Side-chain substitutions in a minibinder against APE_0207

The site on UPF0148 protein APE_0207 from Aeropyrum pernix poses a mixed chemical problem. A methionine-rich helix lies beside loops carrying acidic side chains and exposed backbone, so a binder has to cover greasy surface without leaving polar groups buried and unpaired.

Target sequence: MGGEGPGSDDIVKKMAQLMMQGAVMLDKTCPADGLPLFKLKTGDVVCPVHGKVVIVASDEEARDVEVEEIIREVRYRAARNVMKGLEEDNVDTVSKWLGVLETAERILAIRRGSRQGQGSVRGEGRESK

Starting binder, a helical protein of 88 residues: NNEHAKRIKTKAALERGYRFRESFSDKDYAQGLDFFAEAKKLAFKIAGKSRAERIREFKNLEKKFKRAKTAGGELGAKVARAMREELQ

A model of the two together, with the target as the first chain:
Amino acid sequence: MGGEGPGSDDIVKKMAQLMMQGAVMLDKTCPADGLPLFKLKTGDVVCPVHGKVVIVASDEEARDVEVEEIIREVRYRAARNVMKGLEEDNVDTVSKWLGVLETAERILAIRRGSRQGQGSVRGEGRESK
Amino acid sequence: NNEHAKRIKTKAALERGYRFRESFSDKDYAQGLDFFAEAKKLAFKIAGKSRAERIREFKNLEKKFKRAKTAGGELGAKVARAMREELQ
Repeated sequence: MGGEGPGSDDIVKKMAQLMMQGAVMLDKTCPADGLPLFKLKTGDVVCPVHGKVVIVASDEEARDVEVEEIIREVRYRAARNVMKGLEEDNVDTVSKWLGVLETAERILAIRRGSRQGQGSVRGEGRESK
Repeated sequence: NNEHAKRIKTKAALERGYRFRESFSDKDYAQGLDFFAEAKKLAFKIAGKSRAERIREFKNLEKKFKRAKTAGGELGAKVARAMREELQ
């Protein structure tokens, strides 16, 4: 047991808290770290250390989720940089990052349109916003 | 806007979970999960009992899991102890 330091004890304490609160320990484990997944009374599935997770059916689906997370990070950073440019009255910075933001949103919209046509209930669109 | 902060937390949490899981053999980890299921069943069974009675039951469960003398038993014992501490 590599339970040295606060992280290991925190994991055990979180699992105990979930079980005492009535969460159901699932047969499935978190694909990223191998910890047990728990289904909350709300219906959400959580990993003790990641919080809410999206369960995907295949490696291709998992890869698509990873790509979309990267694009969402780009969107977030672009929006922050637009705000920084506004604070500095720097129109070149604002214009540049608005362009990046538009591109990221267009990519996400295209991917949502493709996934919507396939009828997936686990789309990343529920996670953005 | 804290999307970046959420990603940083997730990355650190992933590393903690990975190190925790990696510290066990598959056999010991599976045993620990079996003990978790037993602990959950006990928690449900005794939910209507007094706080002192529930504390005693989790303490006895911790001792039971330690008697396995395995890393899985220690993992189960730690969960039972944490459940007891939630009542205190």

All structures and changes in binding described here are computed predictions, with no laboratory measurement behind them. Each trial modifies the parent sequence, meaning the best design so far, and is compared with it.

Trial 1 introduces p.Thr10Ser/p.Ala37Met/p.Ala82Phe, and the modelled interface improves. The starting design has no reliable placement on the target. Now binder Met37 in helix 2 rests on target Met25, Phe82 in helix 4 lies against target Asp9, Val12 and Lys13, and Ser10 in helix 1 grazes target His50. Added hydrophobic surface plausibly helps seat the binder, although no substitution can be credited alone. All three are carried forward.

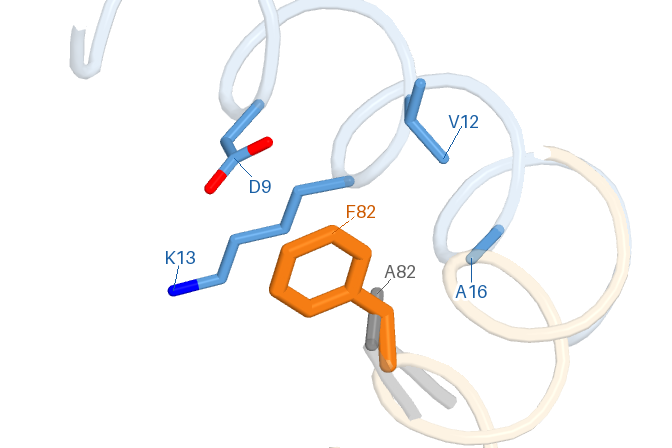
The p.Ala82Phe site, with the old side chain in gray, the new one in orange, and target Asp9, Val12, Lys13 and Ala16 in blue. Only one of the repeated predictions is pictured each time, with dashes for its possible hydrogen bonds; the text goes by what most predictions agree on, which may be fewer bonds.

In trial 2, p.Met83Phe ranks lower than the parent sequence. Binder Met83 in helix 4 fits against target Ala16, Met19 and Met20, whereas the phenylalanine variant cannot be placed with confidence. A flexible chain probably suits this patch better than a rigid ring, and Met83 stays.

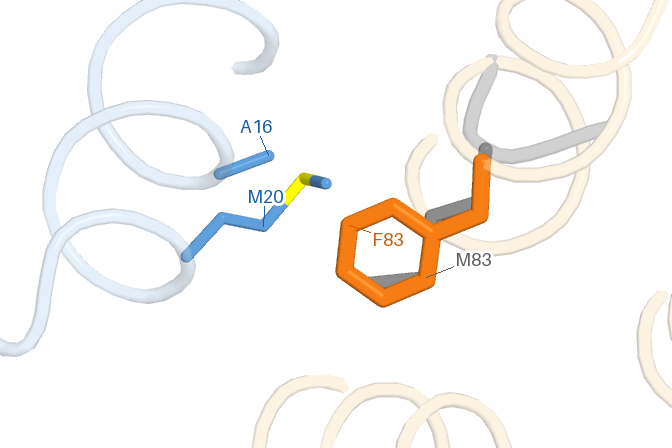
The p.Met83Phe site with target Ala16 and Met20, the parent binder laid onto the new pose.

Trial 3, p.Tyr18Arg, is expected to enhance affinity greatly. Binder Tyr18 in helix 1 only brushes target loop residues Ala32 and Asp33. Arginine hydrogen-bonds to the Ala32 backbone and lies against Asp33, while binder Arg7 loses its contact with target Glu69. The gain may reflect a positive side chain suiting an acidic loop, relief from a poorly fitting ring, or both. Arg18 joins the parent sequence.

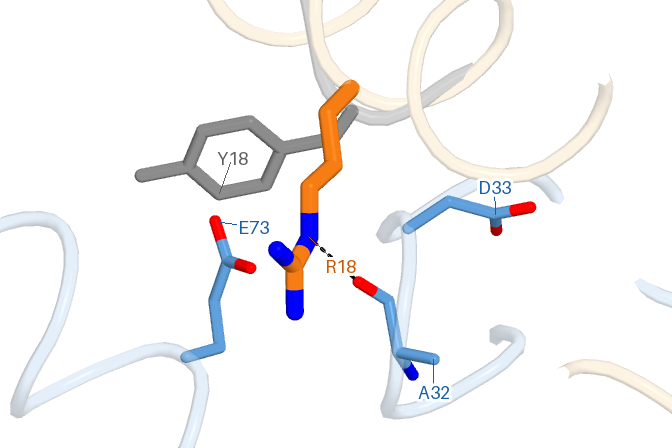
The p.Tyr18Arg site with target Ala32, Asp33 and Glu73, the parent binder laid onto the new pose.

Trial 4 combines p.His4Leu/p.Arg18Val/p.Phe20Asn and scores far below the parent sequence. No dependable pose remains. Of these helix 1 residues, His4 has no steady partner in the parent, Arg18 meets the acidic loop, and Phe20 covers target Ser8, Ile11, Val12, Met15 and Leu35. Trading that well-surrounded ring for a small amide is a likely cause, though it is not tested alone. The set is dropped.

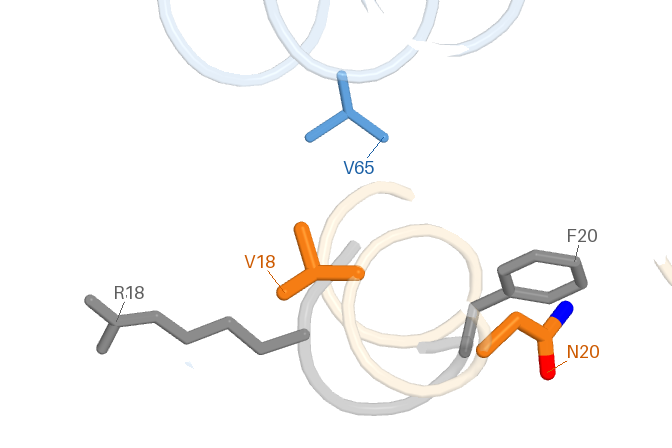
The p.Arg18Val/p.Phe20Asn sites with target Val65, the parent binder laid onto the new pose.

With p.Arg7Ser/p.Ile8Tyr/p.Phe82Ala in trial 5, the modelled interface deteriorates sharply. In binder helix 1, position 7 exchanges contact with target Val54 for a faint touch on Val49 and His50. Ile8 lies on target Ala32 and His50, whereas Tyr8 stretches along His50 to Val53 and hydrogen-bonds to the Lys52 backbone. Ala82 keeps only target Lys13. The binder shifts, its Val79 leaving target Ala16 and its Glu86 losing a hydrogen bond to target Gln17. The new helix 1 contacts may come at the expense of helix 4, and none of the substitutions is kept.

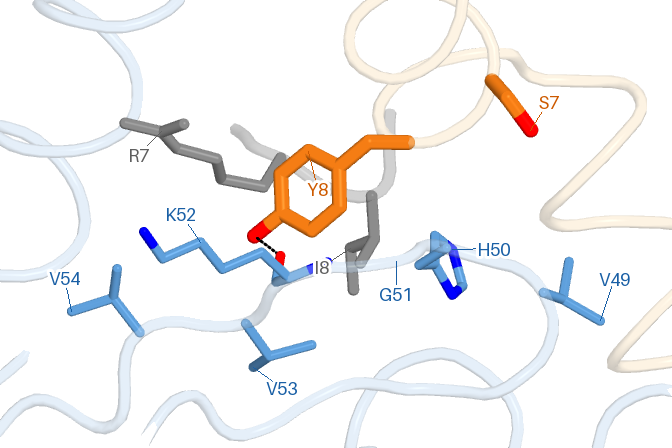
The p.Arg7Ser/p.Ile8Tyr sites with target Val49 through Val54, the parent binder laid onto the new pose.

Trial 6 makes p.Arg16Ser, which is favored by the calculation. Binder Arg16 in helix 1 skims target Gly7, Ile11 and Val49. Serine instead hydrogen-bonds to the backbone of target Glu4 and Pro6 and nestles against Gly5 and Pro6. A short polar side chain seems to let the target's N-terminal stretch approach. Ser16 is retained.

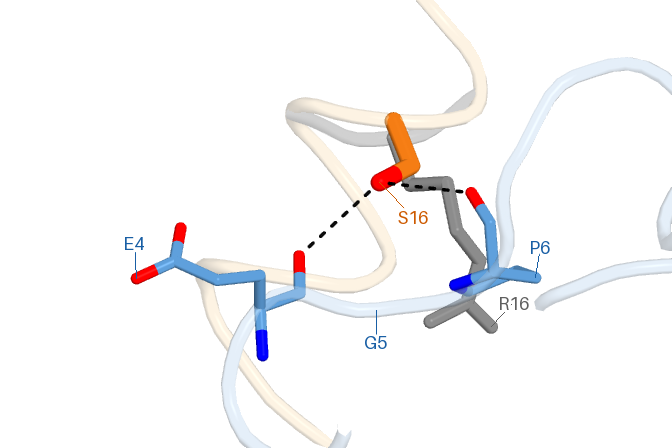
The p.Arg16Ser site with target Glu4, Gly5 and Pro6, the parent binder laid onto the new pose.

Trial 7, p.Ala5Val/p.Lys6Tyr/p.Gly17Ala, is expected to reduce affinity. Binder positions 5 and 6 in helix 1 previously lack steady partners. Val5 now pairs its backbone with target Val54 and touches Val65, while Tyr6 meets target Pro31, Ala32, His50 and Val53. Ala17 firms up glycine's faint contacts with target Asp33, Leu35 and Val49, but binder Ser16 lets go of target Pro6. With so much gained, the contacts do not readily explain the decline. The parent sequence stands.

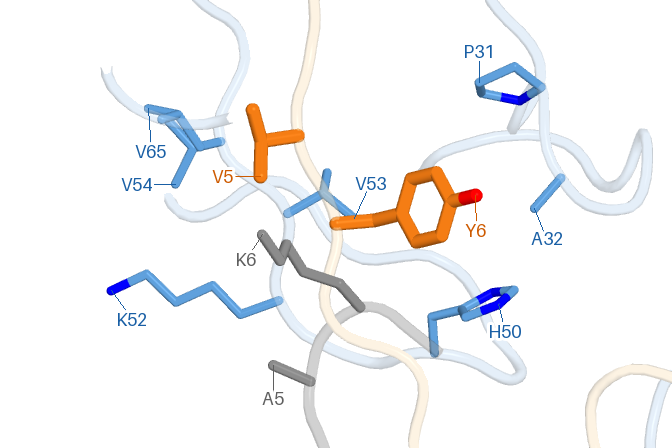
The p.Ala5Val/p.Lys6Tyr sites with target Pro31, Ala32, His50, Lys52, Val53, Val54 and Val65.

In trial 8, p.Gly17Asn ranks much lower. Binder Gly17 sits just within reach of target Ile11, Asp33, Leu35 and Val49. Asparagine hydrogen-bonds to Asp33 and presses on Leu35, but the pose moves, separating binder Leu14 from target Ala32 and binder Ser16 from target Pro6. The amide is probably too bulky for this gap, so its hydrogen bond costs the fit around it. Gly17 stays.

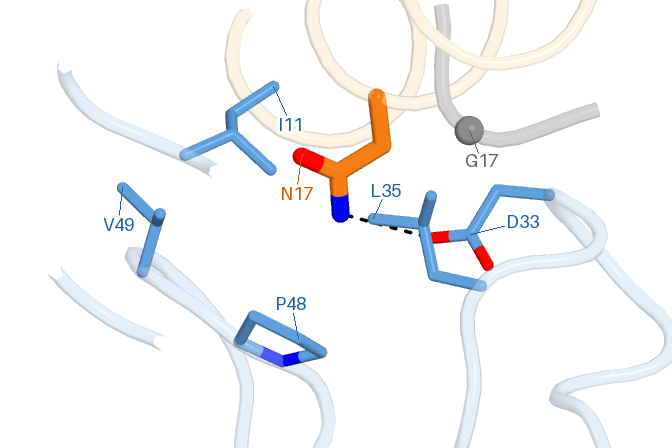
The p.Gly17Asn site with target Ile11, Asp33, Leu35, Pro48 and Val49.

Trial 9 brings p.Gly17Val/p.Phe82Asp/p.Met83Ser and is strongly disfavored by the calculation. The binder's position becomes uncertain, so any explanation rests on the parent's contacts. Valine may crowd the gap at position 17, Asp82 would put negative charge near target Asp9, and Ser83 would withdraw hydrophobic cover from target Ala16, Met19 and Met20. Their shares cannot be separated, and all are discarded.

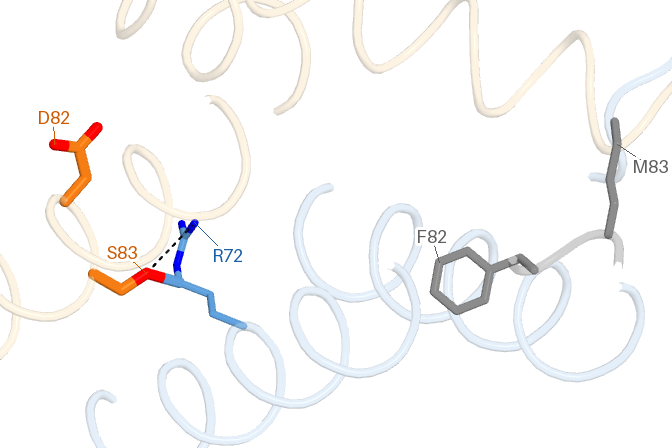
The p.Phe82Asp/p.Met83Ser sites with target Arg72, the parent binder laid onto the new pose.

Trial 10, p.Ala12Lys/p.Phe36Met/p.Lys40Asn, scores above the parent sequence. In binder helix 2, Lys40 touches only target Met19, whereas Asn40 also meets Met25 and hydrogen-bonds to the backbone of Ala23 and Met25. Met36 keeps phenylalanine's contacts with target Met15 and Met25 but gives up Met19. In helix 1, Lys12 loses alanine's light touch on target Gly3 to Gly5. Elsewhere, binder Leu33 gains target Met25 and binder Phe44 gains target Gly22 and Ala23, while the Ser16 bond to target Pro6 and the Val79 contact with target Ala16 disappear. Helix 2 appears to settle closer to the target loop, and the three substitutions go forward together.

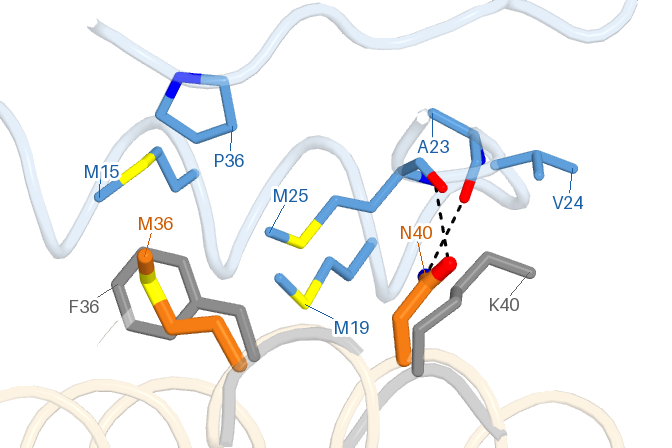
The p.Phe36Met/p.Lys40Asn sites with target Met15, Met19, Ala23, Val24, Met25 and Pro36, the parent binder laid onto the new pose.

In trial 11, p.Phe82Met leaves the ranking about the same. Methionine covers target Asp9, Val12 and Lys13 just as phenylalanine does, suggesting that this surface has no particular need for an aromatic ring. The parent sequence keeps Phe82.

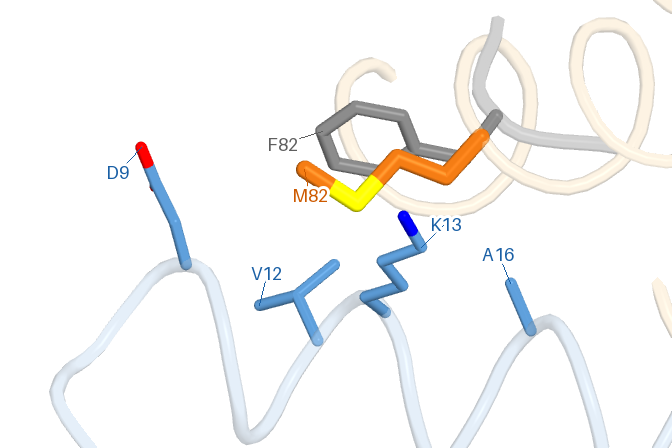
The p.Phe82Met site with target Asp9, Val12, Lys13 and Ala16.

Trial 12 applies p.Arg18Val/p.Leu33Ser/p.Glu86Lys, with little change in predicted affinity. Binder Val18 still touches target Asp33 but lacks the bond to Ala32. Ser33 hardly reaches target Met25, where leucine covers both Met25 and Pro36. Lys86 in helix 4 keeps target Met20 and loses Gln17. New contacts, including binder Met37 with target Leu26, may compensate. The result suggests that removing tyrosine accounts for part of the gain in trial 3. The set is not adopted.

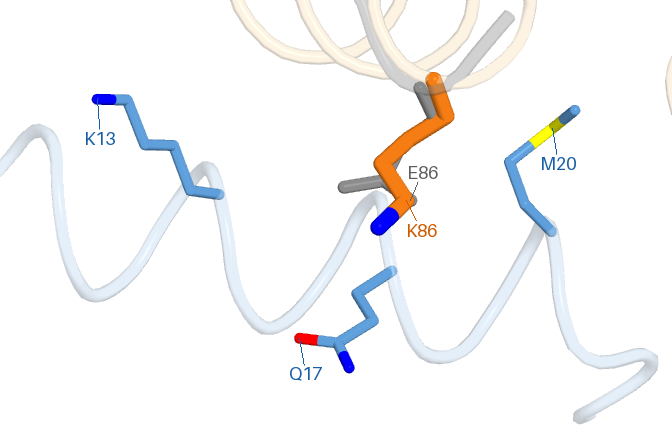
The p.Glu86Lys site with target Lys13, Gln17 and Met20.

Trial 13, p.Arg7Ser/p.Leu14Ile/p.Phe82Ala, scores roughly level with the parent sequence. Binder position 7 has no stable contact before or after. Ile14 in helix 1 retains target Ala32 and His50 but not Asp33. Ala82 only skims the target helix, and binder Lys78 loses its salt bridge to target Asp9. Two of these substitutions also occur in trial 5, which points toward Tyr8 as the trouble there, although the parent has since changed. Nothing is carried forward.

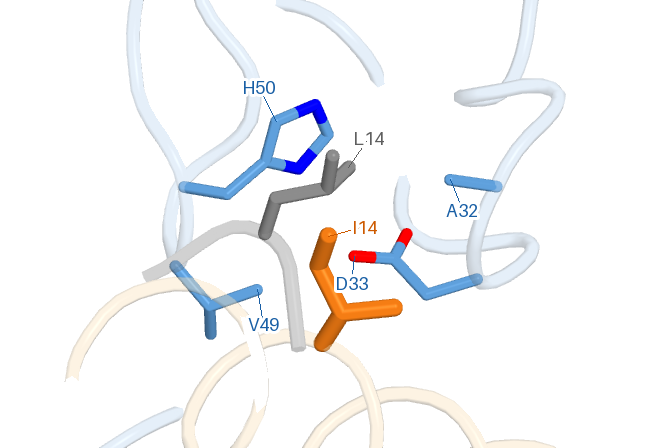
The p.Leu14Ile site with target Ala32, Asp33, Val49 and His50.

Trial 14 tests p.Gly17Ala alone, and the calculation shows no clear preference. The added methyl group rests on target Asp33 and Leu35, which glycine scarcely reaches, while binder Leu14 slips off target His50. The gap apparently has room for alanine, though not for asparagine. Glycine remains.

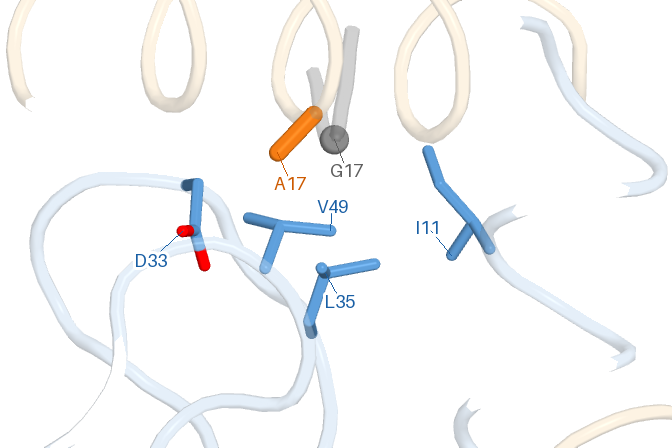
The p.Gly17Ala site with target Ile11, Asp33, Leu35 and Val49.

In trial 15, p.Arg7Leu/p.Met36Phe/p.Phe44Glu ranks alongside the parent sequence. Binder Leu7 finds target His50, where arginine has no steady partner, and Phe36 meets target Met15 and Met25 as methionine does. Glu44 in helix 2 abandons the ring's contacts with target Gly22, Ala23 and Val24. The binder repositions, its Leu14 leaving target Ala32 and His50 as its N-terminal end picks up target Lys28, Ile55 and Val56. Gains and losses may cancel, and the parent sequence is unchanged.

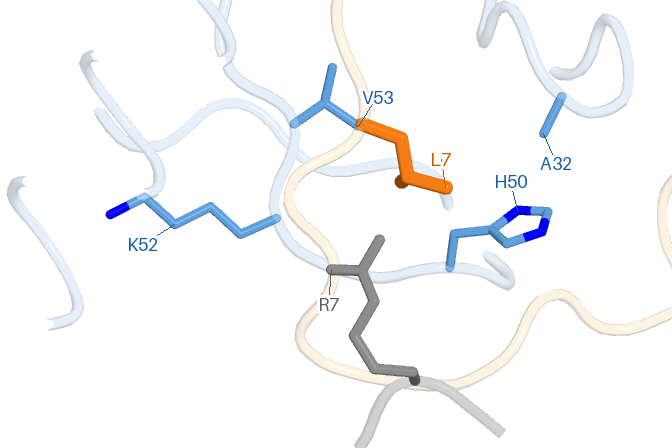
The p.Arg7Leu site with target Ala32, His50, Lys52 and Val53, the parent binder laid onto the new pose.

Trial 16, p.Asn40Met, is expected to leave affinity much as it is. Methionine cannot make asparagine's hydrogen bonds to the target backbone, but it lies against target Met19, Val24 and Met25. Nonpolar contact seems able to stand in for the polar links here. Asn40 stays.

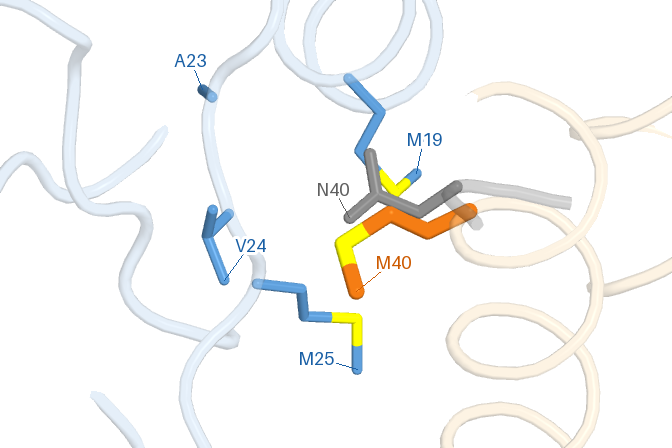
The p.Asn40Met site with target Met19, Ala23, Val24 and Met25.

With p.Phe82Arg in trial 17, the modelled interface holds about steady. Arginine keeps only target Lys13, bringing like charges together, and binder Lys78 and Val79 lose their hold on target Val12. The salt bridge from Lys78 to target Asp9 also goes. These contacts look poorer and do not explain the even result. Phe82 is retained.

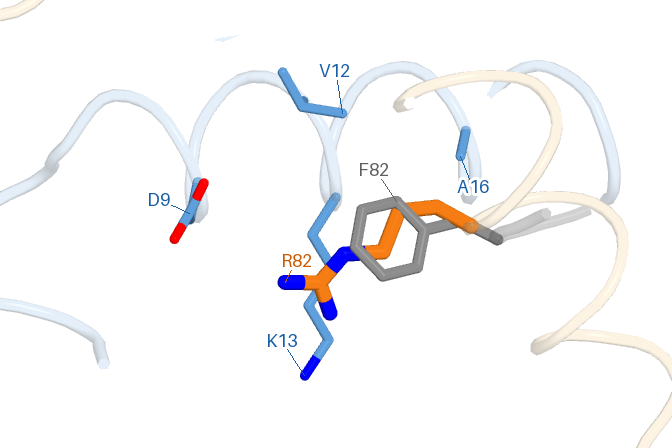
The p.Phe82Arg site with target Asp9, Val12, Lys13 and Ala16.

Trial 18 makes p.Met37Phe, which is neither favored nor disfavored by the calculation. The ring keeps methionine's contact with target Met25 and extends to Leu26 and Asp27. Covering more of this loop apparently adds little, and Met37 remains.

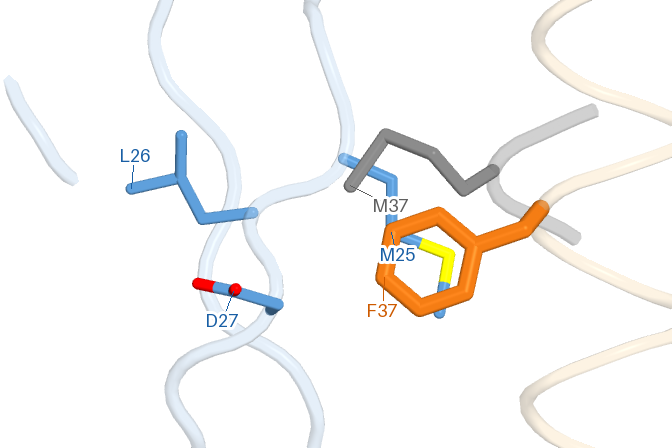
The p.Met37Phe site with target Met25, Leu26 and Asp27.

The best design overall is the one from trial 10, carrying p.Thr10Ser/p.Ala12Lys/p.Arg16Ser/p.Tyr18Arg/p.Phe36Met/p.Ala37Met/p.Lys40Asn/p.Ala82Phe. It ranks far higher than the start, and its interface is predicted with confidence.

Final binder sequence: NNEHAKRIKSKKALESGRRFRESFSDKDYAQGLDFMMEANKLAFKIAGKSRAERIREFKNLEKKFKRAKTAGGELGAKVARFMREELQ

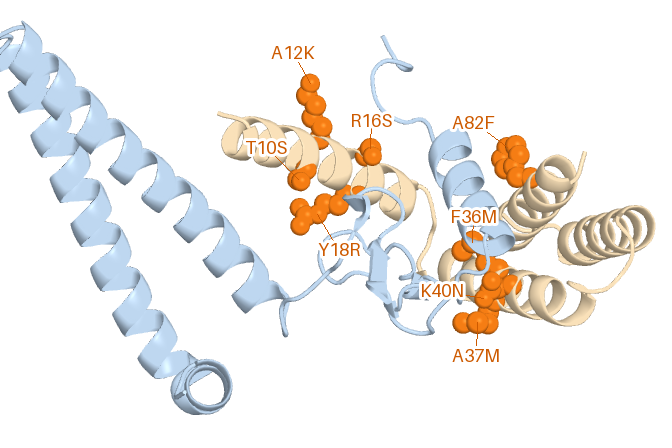
The whole final complex, with the target in pale blue, the binder in pale orange and the side chains that differ from the start as orange spheres.

Taken together, the predictions favor hydrophobic cover for the target helix and its neighboring methionines. Binder Phe20 lies over target Ile11, Val12, Met15 and Leu35, and a flexible Met83 fits target Ala16, Met19 and Met20, supported by binder Phe58, Val79 and Leu87. Binder Leu33, Met36 and Met37 gather around target Met25. Position 37 accepts methionine or phenylalanine, and position 40 can either bond to the target backbone with asparagine or lie against the loop with methionine. Position 82 is permissive despite its contacts, with phenylalanine, methionine and arginine ranking alike.

Along binder helix 1, the predictions favor serine over arginine at 16, glycine or alanine at 17, and arginine over tyrosine at 18, where valine is also tolerated in one combination. The clearest things to avoid are asparagine at 17, tyrosine at 18 and phenylalanine at 83. Small polar residues at 20 and 83 and tyrosine at 8 also look unfavorable, though that evidence comes only from combined substitutions. Extra contacts at the binder's N-terminal end bring no consistent predicted benefit, so the calculation gives more reason to preserve the central fit than to extend it.